Researcher: A tryptophan, followed closely by two arginines, marks the site on our target, an acylphosphatase from Alphaproteobacteria.

The target sequence is MEKELSCSYLVRIEGRVQGVWYRRWTEQQAKKRDLSGWVKNLPDGAVEALVSGPESGVRQMLQDFQNGPSAAEVLSVEARECDPPAKTGFHLIKST

The starting nanobody is QVQLQESGGGSVQAGGSLRLSCVASGSTLSIYNMDWYRQAPGKQRELVAGIFRGGTTYYGDFVKGRFTISRDNAKNTVYLQMDSLKPEDTAVYYCAAWDADNDLPGPNYWGHGTQVTVSS

Here is the predicted structure of the unmutated complex.
């Protein structure tokens, strides 16, 4: 009948989320669900991600961000819909 | 590779203050997140304070507003101002750095430590 719609979200994750394997964990979860996007450590200590793909996978990914990897302590997850990424695949972005 | 050297430790009476310094060499501090840890004899090393390269700070629960971390990138130095010191603050204090692009848990680089002793 109908194909699952795609969506894209820009996500900001706050808490004790850097130095706890968060970017690698994000990459692993995104690849399991065939999602495109990226993840980046921000200078203020937050993690920022873009996740894009089939709506069910993106929605599950948004739920997963609430917990993160076992060493993380997530205090908040804010997400807003955005344009899809220019590149396919999922990328870890350097913090510079 | 960054090398870290702490200074400013010493002996002080309870209620007193000390300021620890951590000078970096071999790289600029501006690209690192910086932590202070402490370890008392027979205890696990524990986080005291940290400061992200963007300036946001965080503290261990036991600090309760008594300590302040700061950084001066121009001097390649991180500070820990310790006020209202208690005998239980007696420990070796370590400066530590971590590269935000390395996802491994914990700091990548450690200083040698400086002793803080608080007498009752």
């Amino acid at each position: 009948m109908e194909k699952e719609l795609s969506c894209s979200y820009l996500v900001r994750i706050e808490g004790r989320v850097q130095g706890v394997w968060y970017r690698r964990w994000t990459e692993q979860q995104a690849k399991k669900r065939d999602l495109s996007g990226w993840v980046k450590n921000l200078p203020d200590g937050a993690v920022e991600a873009l996740v894009s793909g089939p709506e069910s996978g993106v929605r599950q990914m948004l739920q997963d961000f609430q917990n993160g990897p076992s060493a993380a302590e997530v205090l908040s997850v804010e997400a807003r819909e955005c344009d899809p990424p220019a590149k396919t695949g999922f990328h870890l972005i350097k913090s510079t | 590779q960054v090398q870290l050297q702490e200074s400013g430790g010493g002996s002080v009476q309870a209620g007193g203050s000390l300021r620890l310094s951590c000078v970096a060499s071999g790289s600029t501090l501006s690209i690192y997140n910086m932590d202070w840890y402490r370890q008392a004899p027979g205890k696990q090393r524990e986080l005291v304070a940290g400061i992200f390269r963007g300036g946001t700070t965080y503290y261990g629960d036991f600090v309760k507003g008594r300590f302040t971390i700061s950084r001066d990138n121009a001097k390649n130095t991180v500070y820990l101002q310790m006020d209202s010191l208690k005998p239980e603050d007696t420990a070796v204090y370590y400066c530590a750095a971590w590269d935000a692009d390395n996802d491994l848990p914990g700091p990548n680089y450690w200083g040698h430590g400086t002793q803080v002793t608080v007498s009752s």

How do they meet?

Modeller: All structures and outcomes here come from comparing computed predictions, not from measurement. With each chain numbered sequentially, the binder's CDR3 places D103 against target W21, R23 and R24, and D101 against target R23, K94 and S95. Its CDR2 covers the target's P43 to G45. Each mutant is built on, and compared with, the best design so far, the template.

Researcher: Can I order A to E at position 100, N to D at 102 and P to Y at 105 without worrying about losing binding?

Modeller: No, predicted binding drops sharply. In the template, A100's backbone hydrogen-bonds to target N41, while N102 and P105 graze target R23 and G19, respectively. The mutant cannot be placed reliably, so its contacts offer no explanation.

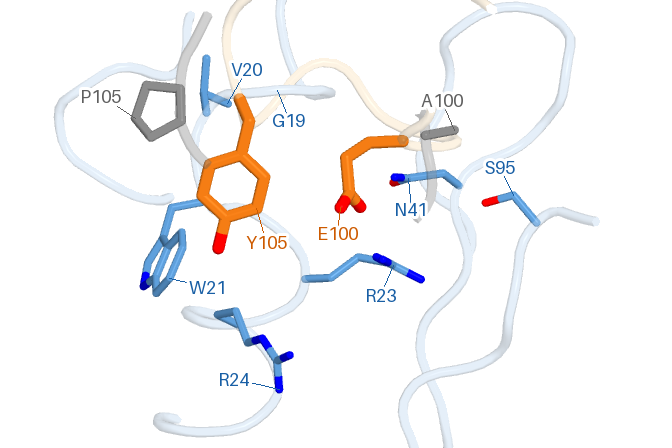
A to E at 100 and P to Y at 105 are overlaid on the template's pose near target G19, W21 and N41, with old side chains gray, new ones orange and target residues blue. In every panel, a dashed line is a polar contact in that particular model; a bond that most other predictions lack is treated as absent in the text.

Researcher: Could F to Y at position 52 and W to Q at 98 give a tighter hold?

Modeller: Yes, a tighter hold is predicted, and this becomes the template. Both old rings lean on target Q18. Y52 keeps only the contacts with target D44 and G45, and Q98 skims target G19. Binder N33 now hydrogen-bonds to Q18, binder Y58 meets target R16, and binder G106 pairs backbones with G19. Removing the bulky tryptophan may let the loops settle, though neither mutation is tested alone.

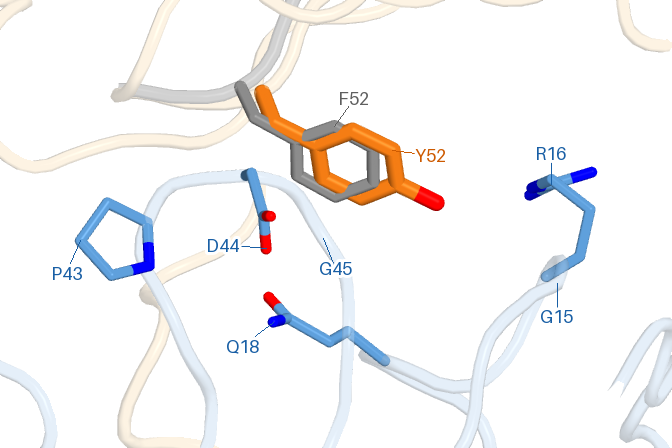
F to Y at 52 is shown with target Q18, D44 and G45.

Researcher: Which direction does binding move with T to S at position 56 and N to V at 102?

Modeller: Downward, in the prediction. S56 still touches target D44 but loses threonine's hydrogen bond to its backbone. V102 keeps a faint contact with target R23 and loses one with G19. Either mutation could be responsible.

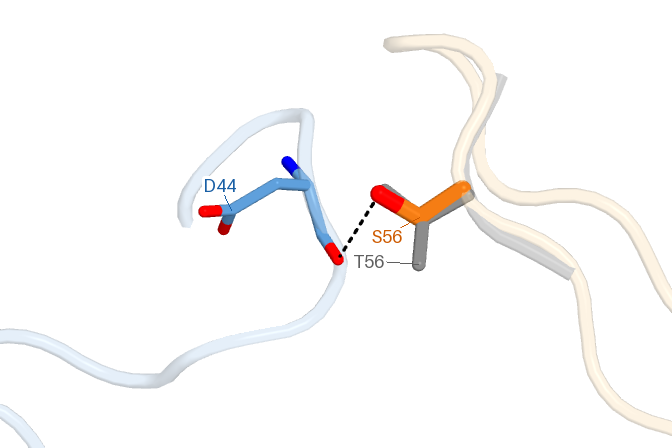
T to S at 56 is shown beside target D44.

Researcher: In what direction, if any, would D to E at position 101 and D to A at 103 move binding?

Modeller: Steeply downward, by prediction, with no dependable pose. Template D101 forms a salt bridge with target R23 and hydrogen bonds with S95 and T96, while D103 bridges to both target arginines. Lengthening one acid and removing the other plausibly disrupts this network.

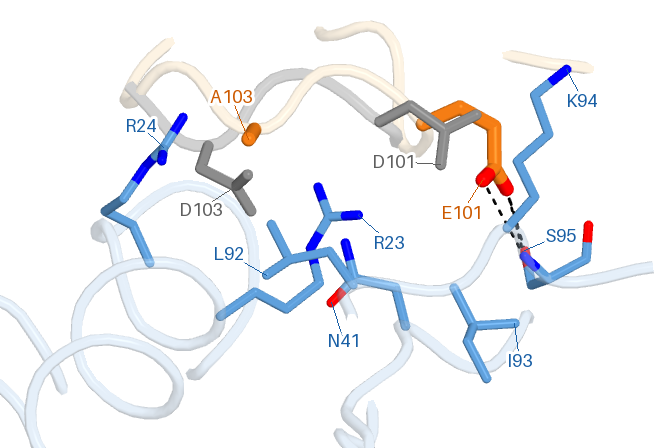
D to E at 101 and D to A at 103 appear with target R23, R24 and S95.

Researcher: What are Y to L at position 52, G to E at 54 and D to S at 101 likely to do to binding?

Modeller: They are expected to diminish it greatly, and no convincing complex emerges. The mutant gives up the ring against target D44 and G45, the glycine that pairs backbones with target P43, and an acid facing target R23. Glycine may allow a turn that glutamate strains.

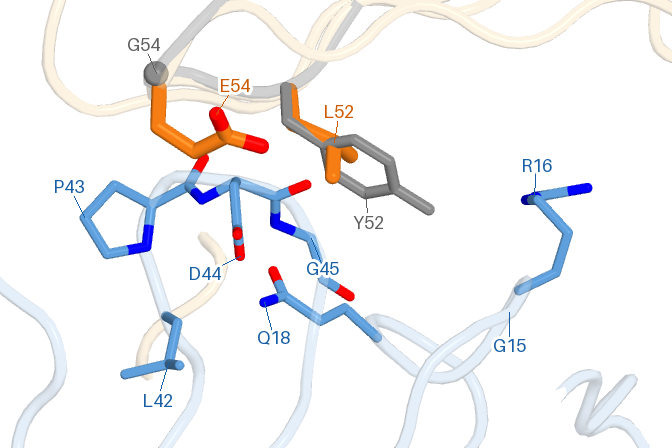
Y to L at 52 and G to E at 54 are overlaid on the template's pose near target P43, D44 and G45.

Researcher: Any binding penalty from Y to I at position 52, Y to W at 58 and D to G at 103?

Modeller: Yes, a large predicted penalty, with the placement uncertain. Template Y52 rests on target D44 and G45, and Y58 on target R16. Glycine cannot replace D103's salt bridges, a plausible cost, although the tyrosine replacements may contribute.

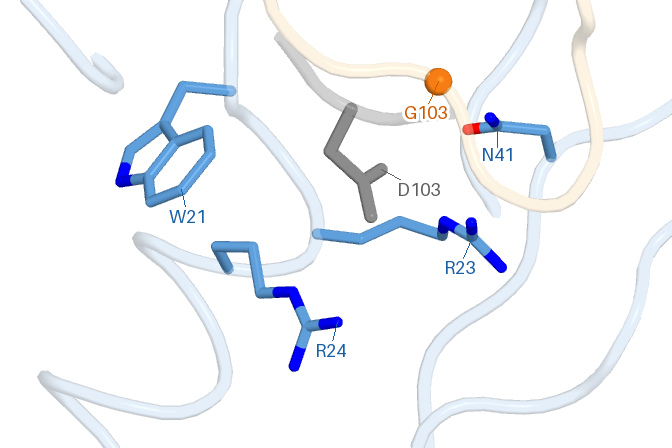
D to G at 103 is overlaid on the template's pose near target W21, R23 and R24.

Researcher: Can I order Y to H at position 58, A to P at 100 and L to D at 104 without losing binding?

Modeller: Yes, binding is predicted to improve, and all three enter the template. P100 keeps alanine's backbone hydrogen bond to target N41 and adds contact with S95. H58 and D104 only brush target R16 and W21, respectively, where their predecessors sit snugly. Proline may stiffen CDR3, and another acid may suit this arginine-bearing site, but their contributions cannot be separated.

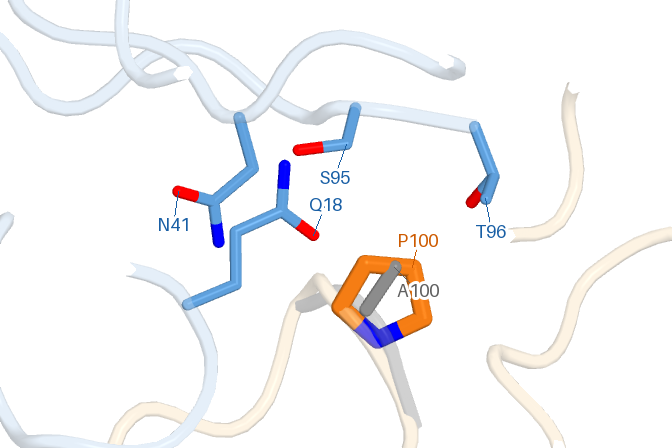
A to P at 100 is shown with target N41 and S95.

Researcher: Could P to E at position 100, with D to E at both 101 and 103, tighten the hold?

Modeller: No, the modelled hold is much looser. E100 hydrogen-bonds to target R23, N41 and S95, but E101 retains only contact with target K94. E103 keeps the salt bridge to target R23 while losing R24 and the backbone bond to W21. Binder R53 also leaves target S95. Both aspartate replacements preserve charge, which suggests that side-chain length matters too.

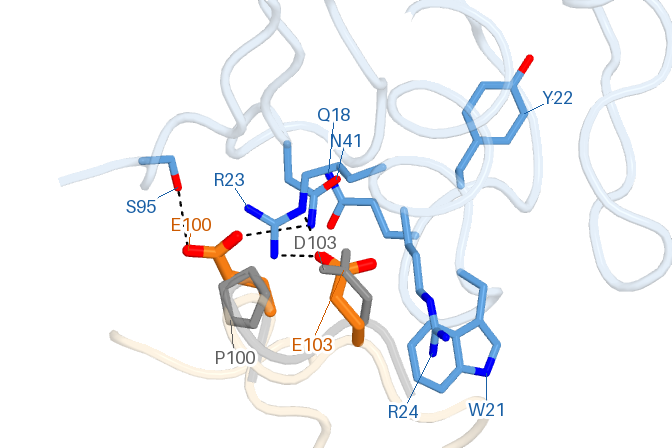
D to E at 103 and P to E at 100 appear with target W21, R23, R24 and N41.

Researcher: Which direction does binding move with Y to Q at position 52 and D to E at 101?

Modeller: Far downward, as computed, without a trustworthy pose. Glutamine removes the ring lying against target D44 and G45. Glutamate may overshoot the spot where D101 hydrogen-bonds to target S95 and T96.

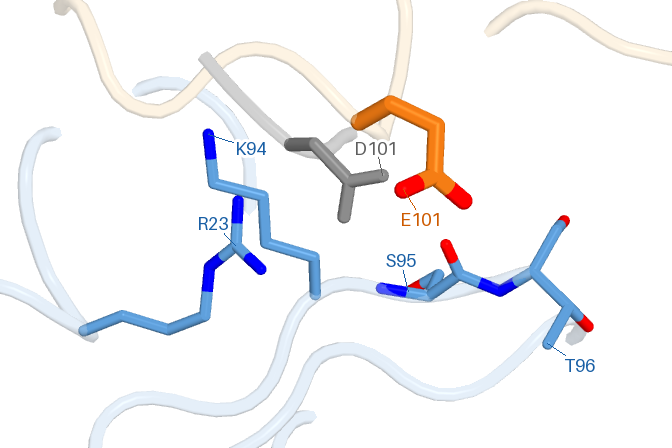
D to E at 101 is shown with target R23, S95 and T96.

Researcher: In what direction, if any, would H to P at position 58 and D to N at 101 move binding?

Modeller: Sharply downward in the prediction, with no reliable docking. Asparagine has D101's size but lacks its charge near target R23 and K94. H58 hardly reaches target R16, yet proline there could distort the binder's backbone, so charge may not be the whole explanation.

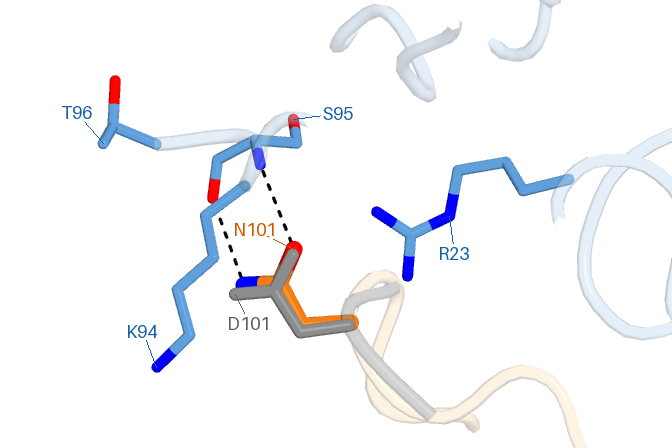
D to N at 101 is shown with target R23, K94 and S95.

Researcher: What are N to K at position 33, H to F at 58 and P to A at 100 likely to do?

Modeller: Greatly diminish predicted binding. K33 loses asparagine's hydrogen bond to target Q18, and A100 trades contact with target S95 for a backbone bond to R23. Binder Y52 and R53 let go of target D44 and S95, respectively. F58 settles against target R16 and binder Y32 against target N41 to P43, without compensating. Earlier templates accommodate A100, which casts some suspicion on the long lysine.

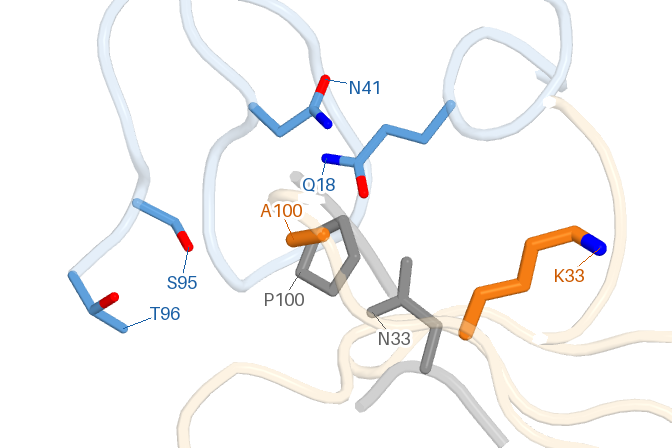
P to A at 100 and N to K at 33 appear with target Q18, N41 and S95.

Researcher: Any penalty from Y to S at position 52 and D to W at 103?

Modeller: Yes, a heavy one is expected, and the pose is unresolved. Serine is probably too small to cover target D44 and G45 as tyrosine does. Tryptophan puts neutral bulk where D103 pairs with target R23 and R24.

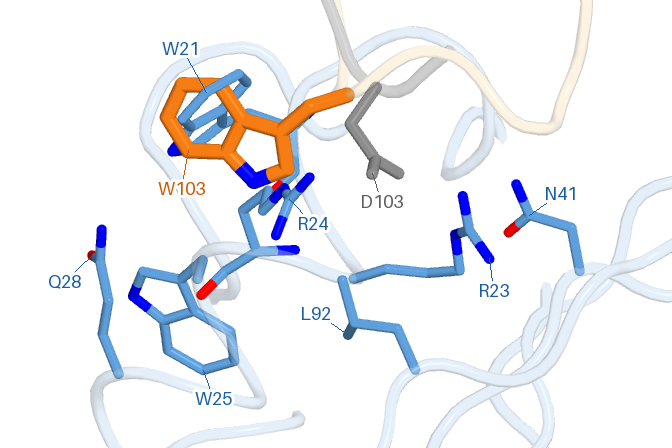
D to W at 103 is overlaid on the template's pose near target W21, R23 and R24.

Researcher: Can I order P to K at position 100 and D to W at 101 without worrying about binding?

Modeller: No, computed binding falls steeply, leaving no credible arrangement. Template P100 and D101 both nestle against target S95. Adding a positive charge and removing a negative one probably suits nearby target R23 and K94 poorly.

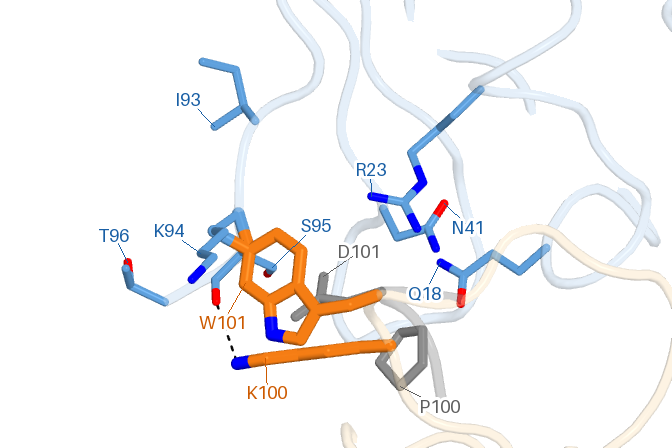
D to W at 101 and P to K at 100 appear with target R23, K94 and S95.

Researcher: Could R to L at position 53 and D to Y at 103 give a tighter hold?

Modeller: No, a far looser one is predicted. L53 keeps contact with target P43 but loses arginine's hydrogen bonds to the backbones of target N41 and S95. Y103 touches target R24 and L92 and hydrogen-bonds to E27, giving up the salt bridges. Binder N102 and P105 gain contacts, but D101 and G106 lose their backbone bonds to target R23 and G19, suggesting that CDR3 shifts.

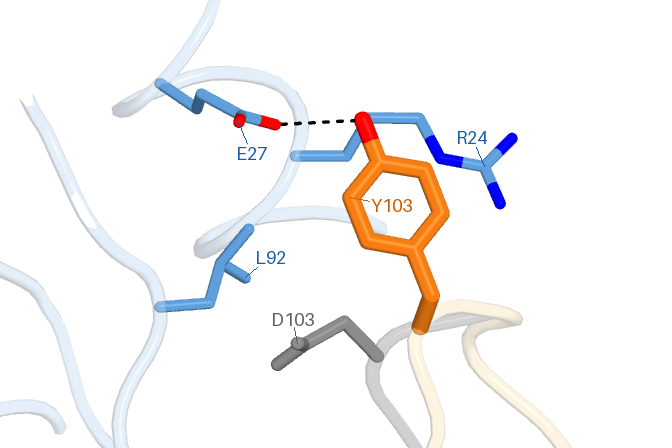
D to Y at 103 appears near target R24, E27 and L92, with the template overlaid on the mutant's pose.

Researcher: Which direction does binding move with P to Y at position 100, N to D at 102 and D to Y at 103?

Modeller: Downward, as modelled. Y100 keeps the backbone bond to target N41 and lies along N41 to P43 instead of S95. The backbones of D102 and Y103 bond to target R23, but Y103 lies against target L92 to K94, without aspartate's salt bridges. Binder Y52 shifts from target D44 toward R16 to Q18, and binder R53 loses target S95. The new contacts may partly offset these losses.

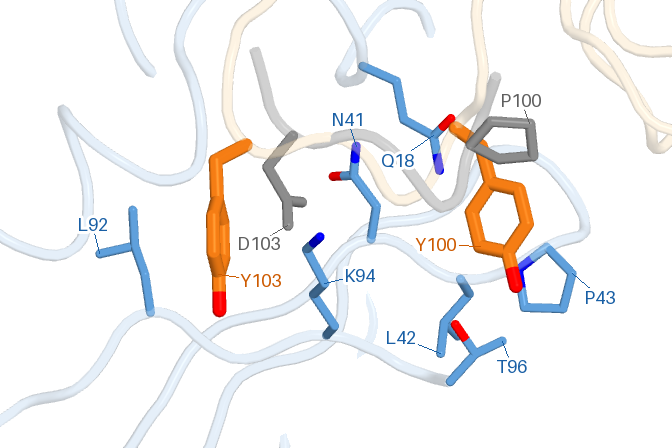
D to Y at 103 and P to Y at 100 appear near target N41, P43, L92 and K94, with the template overlaid on the mutant's pose.

Researcher: In what direction, if any, would N to G at position 33, Y to N at 52 and D to W at 101 move binding?

Modeller: Far downward, the prediction says, with no well-defined complex. The mutations remove the amide bonding to target Q18, the ring against target D44 and G45, and the acid bonding to target S95 and T96, probably weakening all three CDRs' contributions.

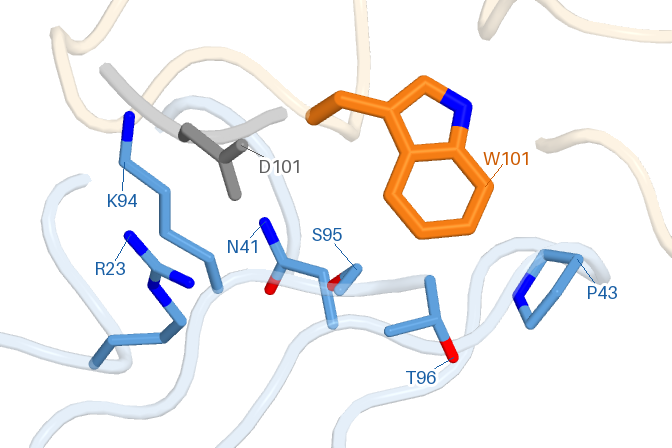
D to W at 101 is shown with target R23, K94, S95 and T96.

Researcher: Which design comes out best overall?

Modeller: The one carrying Y52, H58, Q98, P100 and D104. It is predicted to bind far better than the start, with a confidently modelled interface.

Its sequence is QVQLQESGGGSVQAGGSLRLSCVASGSTLSIYNMDWYRQAPGKQRELVAGIYRGGTTHYGDFVKGRFTISRDNAKNTVYLQMDSLKPEDTAVYYCAAQDPDNDDPGPNYWGHGTQVTVSS

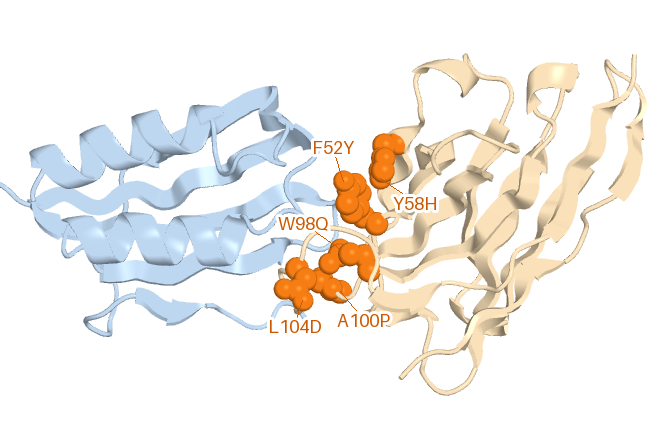
The final complex shows the target in pale blue and the binder in pale orange, with side chains that differ from the start as orange spheres.

Researcher: What does this target want from a binder?

Modeller: The predictions favor short acids in CDR3: D103 against target W21, R23 and R24, and D101 reaching target S95 and T96 while its backbone holds R23. Around them, they favor compact P100 by target N41 and S95, with Q98 and G106 at target G19.

In the other loops, they favor N33's amide for target Q18, an aromatic ring at 52 over target D44 and G45, R53 donating hydrogen bonds to the target's backbone, G54 beside target P43, and T56 against target D44. Close packing at binder positions 58 and 104 appears dispensable.

These preferences are inferred from combined mutations. Still, every mutant replacing D101 or D103 fares worse, so the predictions argue against lengthening, neutralizing or enlarging either, even when new contacts appear elsewhere.